# Reshaping a nanobody against a bacterial UPF0235 protein

The starting design is a 121-residue nanobody that sits across a strand and a neighbouring helix of the bacterial UPF0235 protein UR26_C0008G0009. All structures and binding outcomes here are computed predictions, untested by experiment.

Target: MAVIFEVKVVPSSGCNKWVMDKSGKLKCYLKSAPERGLANYELISLIAKALKLTKMDVEIVSGQTSRNKKVKVLADIKLSDILEKLGVKDIDLGRQGNILG

Starting nanobody: DVQLQESGGGSVQAGGSLTLSCTASGLDVRISEMGWYRQAPGKERELIATILGGSLMAYKDSVQGRFIITRDNTGDNTKSTVTLQMNRLKPEDTAVYYCNTRDILTGEETWGQGTRVTVSS

The two are predicted to dock like this:
């Protein structure tokens, strides 16, 4: 019932956004400062909101003090559905399939 | 049409390892999510591990750190082989494991026939 995926965070940004980088990694730009807790709380909140989960359903299980984090969500959900719900910009070609389905 | 060929599986004692393999053809690797789901008797089919493109992975929490999914794609992006290395197997890992592909543009899925894995105490 729970899935773990990786996220690379970029704190202290002017906006929130989700992109796939050239290497195929998922990146999340955060407004919060790089201080632990602030950026982590924002990340959890963004994921929970996008996936229509509670914050209790989202946990950072690895990389609490690292830009490279592993995030657990209490859902049986595919990566492609996660990316669609997060609004990942660099996967816009992939969103055509999700929009049709 | 996407064609899948599964191999691997079998029986092993608890603590052992097995490797599953799935080769897909007739797809665009760059926009496909591939991986493994499993179904134990009397249970719903559940995601085990998937990989999107060549490098973005998701794992069921109970297999994280024990199972490793990898993907090897042909240079023309028309064939892909995914491999699931299953280590430190437990009796609760006993299930039929299904290879799955999803084209992320169309949402079209293709399922393999299933590969039985049995882990005895």

Numbering runs sequentially along each chain, without an antibody scheme. In the binder's CDR2 loop, Y59 pairs its backbone with target I4, while L56 nestles among target M20, L26, L79 and L83. Binder E33, in CDR1, hydrogen-bonds to the start of the helix at target L79 and S80. From CDR3, R102 forms a salt bridge with target D81, and E109 with target K78.

Each mutant is made from the running best and compared with it. All changes are in the binder.

## 1. I31V and L56Q

With I31V and L56Q, predicted binding is about the same. Q56 keeps leucine's contacts with target M20, L26 and L79, gives up L83, and hydrogen-bonds to the backbone of target E6 and L26. V31 only grazes target I91 and L93. New polar bonds may offset lost hydrophobic contact, and the starting design stays.

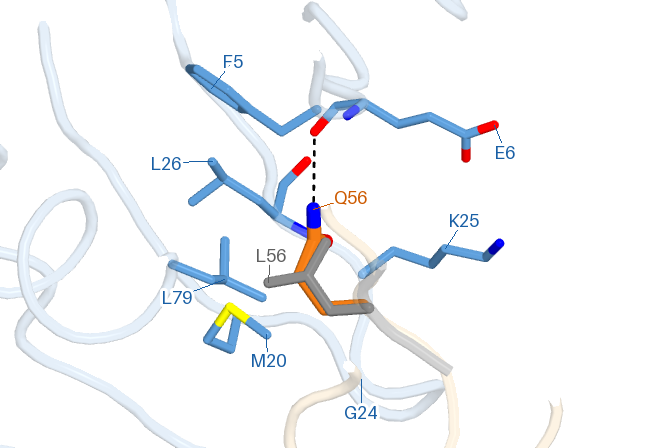
L56Q near target E6, M20, L26 and L79, with the old side chain gray, the new one orange and target residues blue. These views use one predicted model apiece and draw its polar contacts as dashes; the text counts only contacts that most of the models share.

## 2. A58T and T106V

A58T with T106V makes a far poorer predicted binder, which cannot be placed reliably on the target. Binder A58 rests against target L79, where a branched threonine may be too bulky. Binder T106 has no steady contact to lose, though its change could still matter.

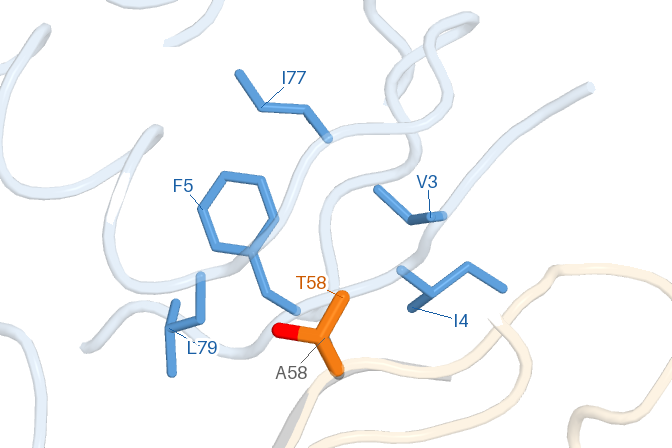
A58T beside target F5, I77 and L79.

## 3. T50I and R102N

The T50I and R102N mutant is a much poorer predicted binder, with no dependable pose. Binder R102 lies along target K78, hydrogen-bonds to S80 and pairs with D81, a job that short, neutral asparagine probably cannot do. Isoleucine also removes the hydroxyl of binder T50, which sits near target L79.

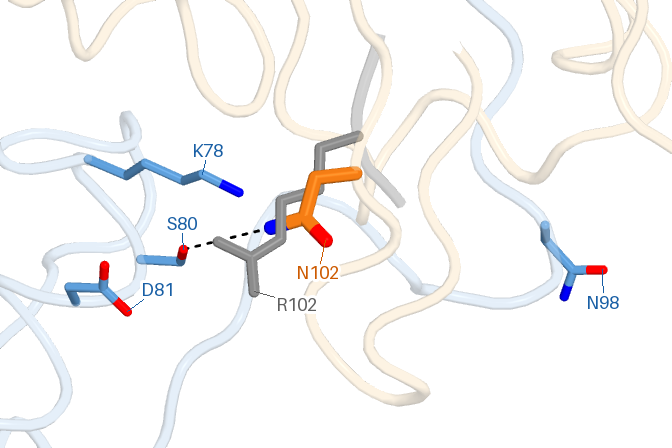
R102N beside target K78, S80 and D81.

## 4. Y59R and T106N

Combining Y59R and T106N gives a far poorer predicted binder of uncertain placement. The old contacts do not explain this: binder Y59 bonds to target I4 through its backbone, which arginine could also do, and binder T106 has no stable partner.

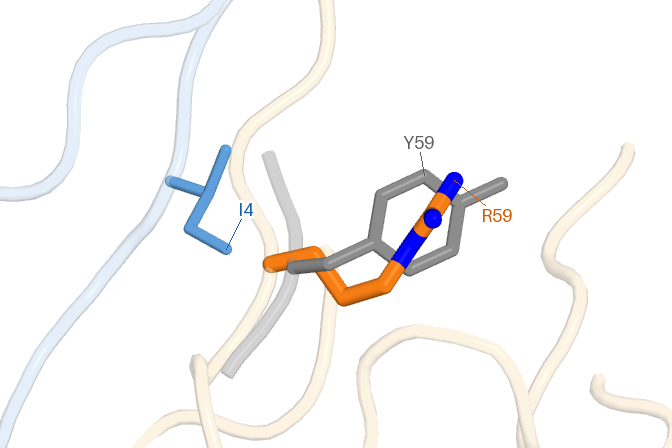
Y59R next to target I4.

## 5. L56H and L105V

L56H and L105V yield a much poorer predicted binder that finds no convincing fit. Histidine's rigid, polar ring may sit badly among target M20, L26 and L79. Valine shortens the side chain that reaches target L93 and G94, so either change could be responsible.

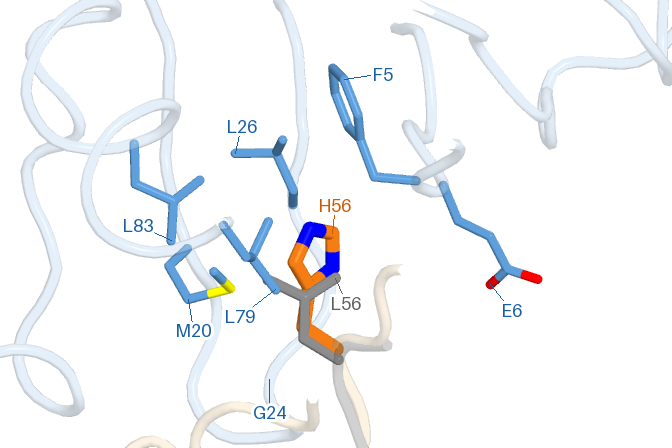
L56H among target M20, L26, L79 and L83.

## 6. G53Y and L56Q

Pairing G53Y with L56Q produces a better predicted binder, and both changes carry forward. Q56 again bonds to the backbone of target E6 and L26, its flexible stem and amide tip apparently suiting a greasy site with a polar rim. Y53 brushes target R95 and Q96, where glycine makes no steady contact. Since L56Q brings no gain alongside I31V, tyrosine may contribute, although its light contacts hardly explain how.

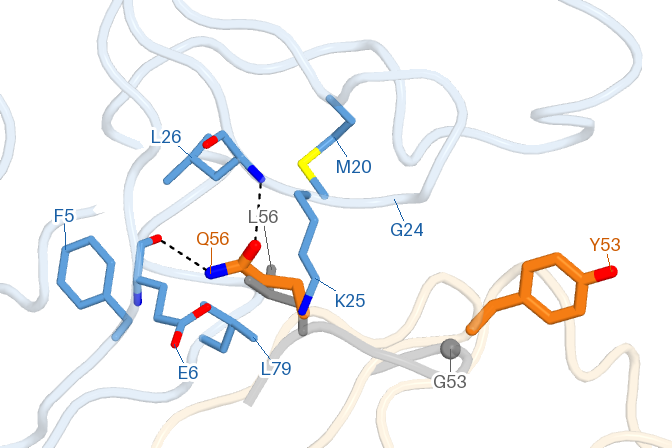
L56Q and G53Y, with target E6, M20, L26 and L79.

## 7. L52Y and Q56L

With L52Y and Q56L, the design is a poorer predicted binder. Y52 extends beyond target L79 to L83 and L100, while L56 trades glutamine's hydrogen bonds for contact with target F5, I82 and L83. The nanobody shifts, and its E33 loses the hydrogen bonds to target L79 and S80. The new hydrophobic contacts seem not to repay those losses.

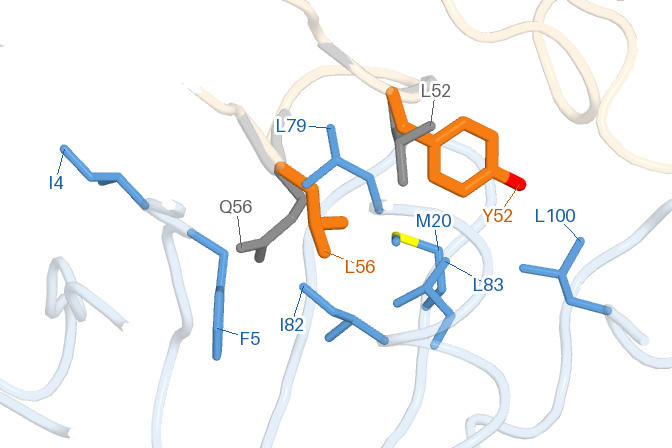
Q56L and L52Y near target F5, L79, L83 and L100, with the old binder laid onto the new pose.

## 8. L52V and E109K

L52V plus E109K is a far poorer predicted binder, without a trustworthy pose. Lysine replaces the acidic partner of target K78, plausibly turning attraction into repulsion. Valine may also fall short of target L79, which binder L52 reaches.

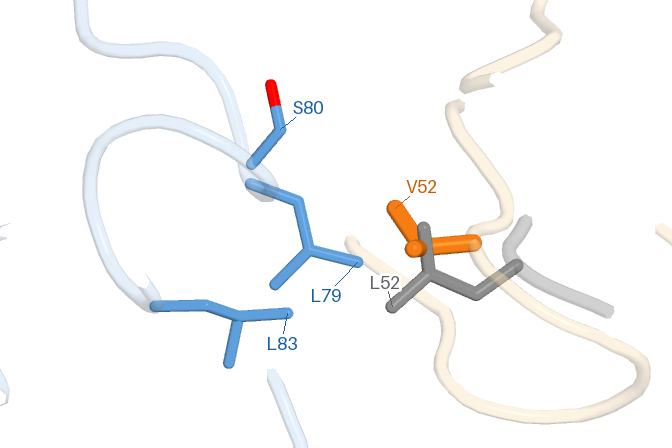
L52V beside target L79, S80 and L83.

## 9. A58P and Y59E

Introducing A58P and Y59E leaves a much poorer predicted binder whose position is unresolved. Proline constrains the backbone right beside the pairing with target I4 and may distort it. Glutamate adds a charge near that same hydrophobic residue, another possible cost.

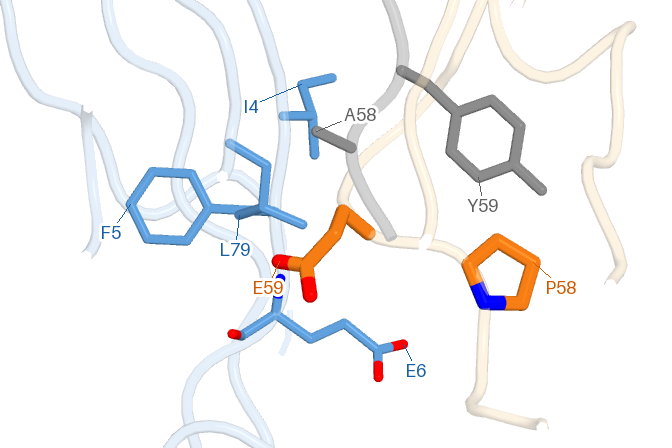
Y59E and A58P near target I4, F5 and L79, with the mutant laid onto the earlier design's pose.

## 10. L52A and S55T

Together, L52A and S55T make a far poorer predicted binder with no clear docking position. Alanine removes most of the side chain that meets target L79. Threonine adds a branch where binder S55 skims target S23 and K25, which might strain the loop.

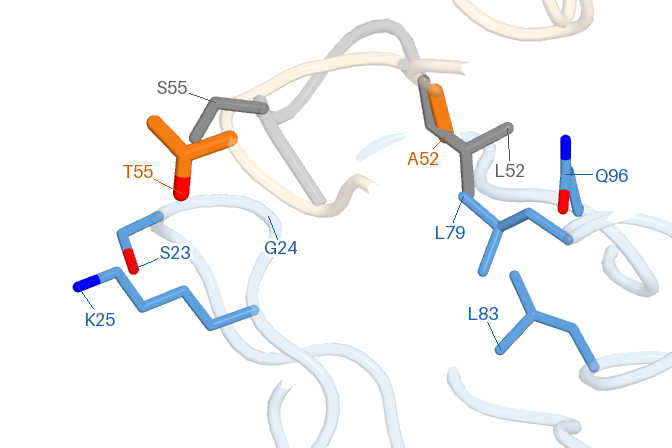
S55T and L52A near target S23, K25, L79 and L83.

## 11. S55D and E109P

The mutant carrying S55D and E109P is a much poorer predicted binder and lacks a reliable pose. Aspartate could in principle attract target K25, but proline removes the charge that pairs with target K78 and may bend CDR3. Mutant 6 remains the running best.

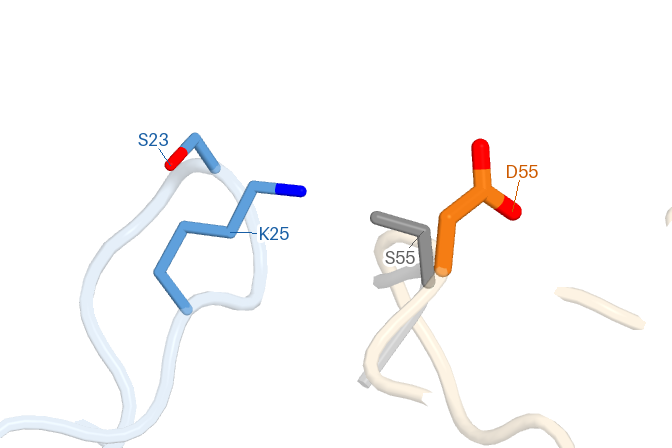
S55D beside target S23 and K25.

## 12. Y59F and G107R

Y59F with G107R gives a better predicted binder, the new running best. F59 keeps the backbone bond to target I4. Where glycine has no steady partner, R107 forms salt bridges with target D81 and E84, about a helical turn apart. That charge match is the likelier source of the gain, though neither change is tested alone.

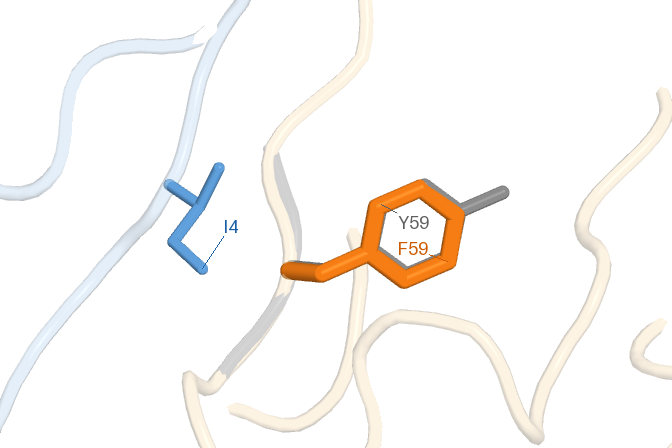
Y59F next to target I4.

## 13. F59D and I104Y

F59D and I104Y result in a far poorer predicted binder. The contacts offer little explanation: D59 still bonds to the backbone of target I4, and Y104 meets target S80 and I91 as isoleucine does. Still, every mutant with a charge at binder position 59 has fared badly, suggesting that this side chain matters.

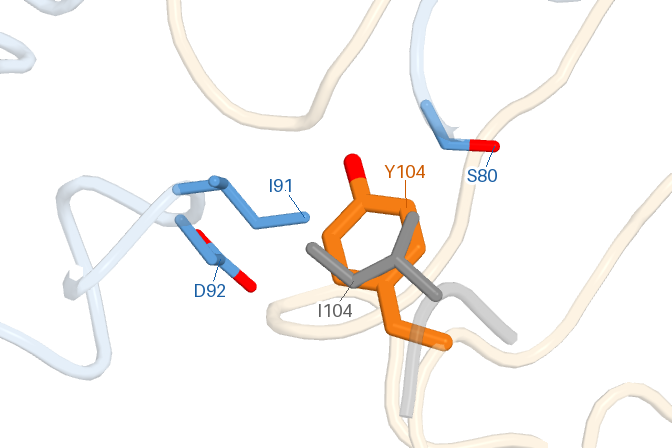
I104Y beside target S80, I91 and D92.

## 14. E33F and M57W

With E33F and M57W comes a much poorer predicted binder, too uncertain to place. Phenylalanine cannot reproduce binder E33's hydrogen bonds to target L79 and S80, and the start of a helix generally welcomes a negative charge. Tryptophan may also crowd target I4, F5 and E6, which binder M57 touches only lightly.

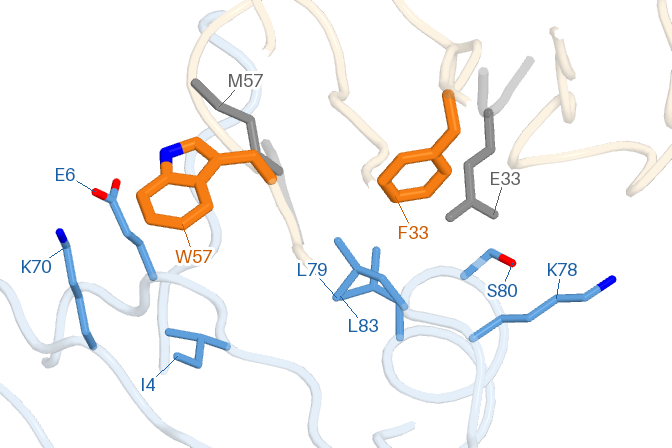
M57W and E33F near target I4, E6, L79 and S80.

## 15. I31V and F59I

The I31V and F59I mutant is a better predicted binder, and both changes are kept. Binder position 31 has no steady contact before or after, and I59 preserves the pairing with target I4. Elsewhere, binder T50 gains a hydrogen bond to the backbone of target L79. The benefit may be indirect, perhaps because isoleucine favors a strand conformation.

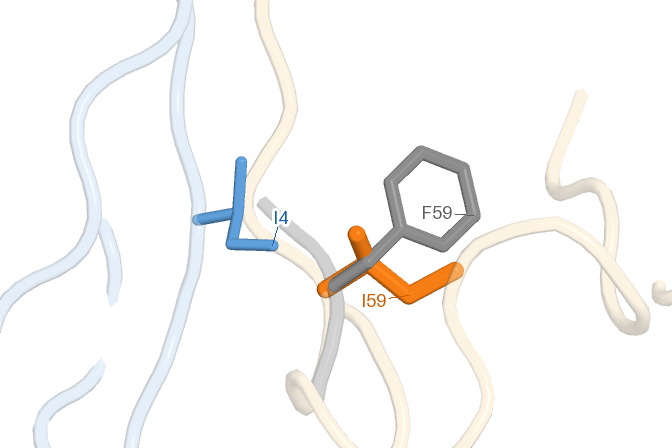
F59I next to target I4.

## 16. Q56F and R107G

Q56F combined with R107G is a far poorer predicted binder. F56 lies among target M20, L26, L79 and L83 but cannot make glutamine's hydrogen bonds, and G107 gives up the salt bridges to target D81 and E84. Binder T50 also loses its bond to target L79, and binder L52 its packing there. The lost polar contacts probably matter, though the blame cannot be divided between the changes.

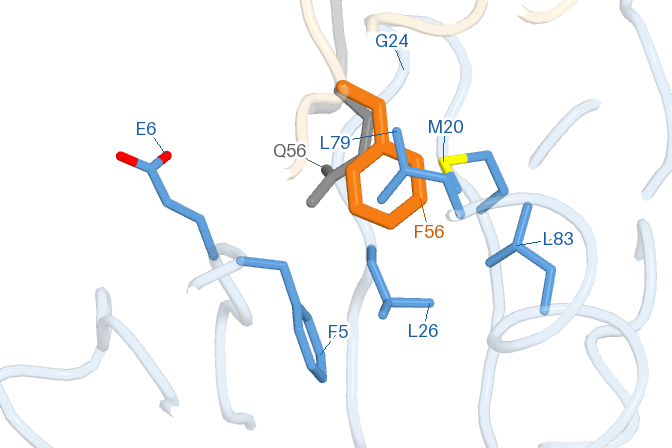
Q56F among target E6, M20, L26, L79 and L83.

## The resulting design

Mutant 15 is the overall best, a far better predicted binder than the start, with a confidently modelled interface. It carries I31V, G53Y, L56Q, Y59I and G107R.

Final nanobody: DVQLQESGGGSVQAGGSLTLSCTASGLDVRVSEMGWYRQAPGKERELIATILYGSQMAIKDSVQGRFIITRDNTGDNTKSTVTLQMNRLKPEDTAVYYCNTRDILTREETWGQGTRVTVSS

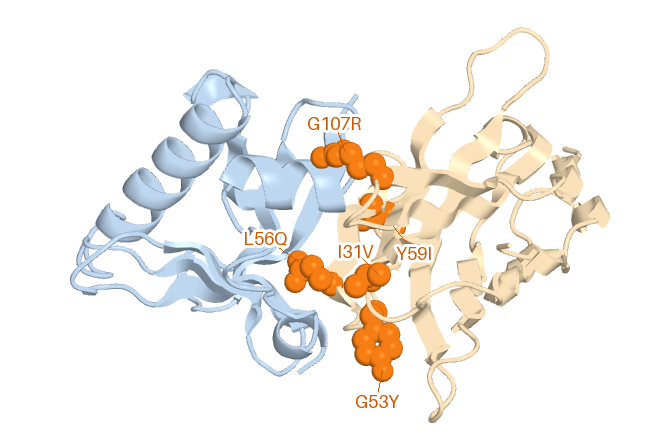
The final complex, with the target pale blue, the binder pale orange and side chains that differ from the start as orange spheres.

## What this target wants

Because the changes come in pairs, these preferences are inferences. Around the target's helix, the predictions favor matched charges and hydrogen bonds: binder E33 at target L79 and S80, binder N100 and E109 at target K78, and long, positive side chains at binder 102 and 107 for the acidic patch of target D81 and E84.

In CDR2, they favor leucine at 52 and a small alanine at 58 against target L79, with glutamine at 56 to reach the backbone of target E6 and L26. Binder 59 pairs with target I4 and does best uncharged and hydrophobic, while binder D61 continues the pairing at target A2 and forms a salt bridge with target K72.

The predictions argue against a charge at binder 59, proline beside it, shrinking binder 52, removing salt-bridge partners, and trading hydrogen bonds for hydrophobic bulk.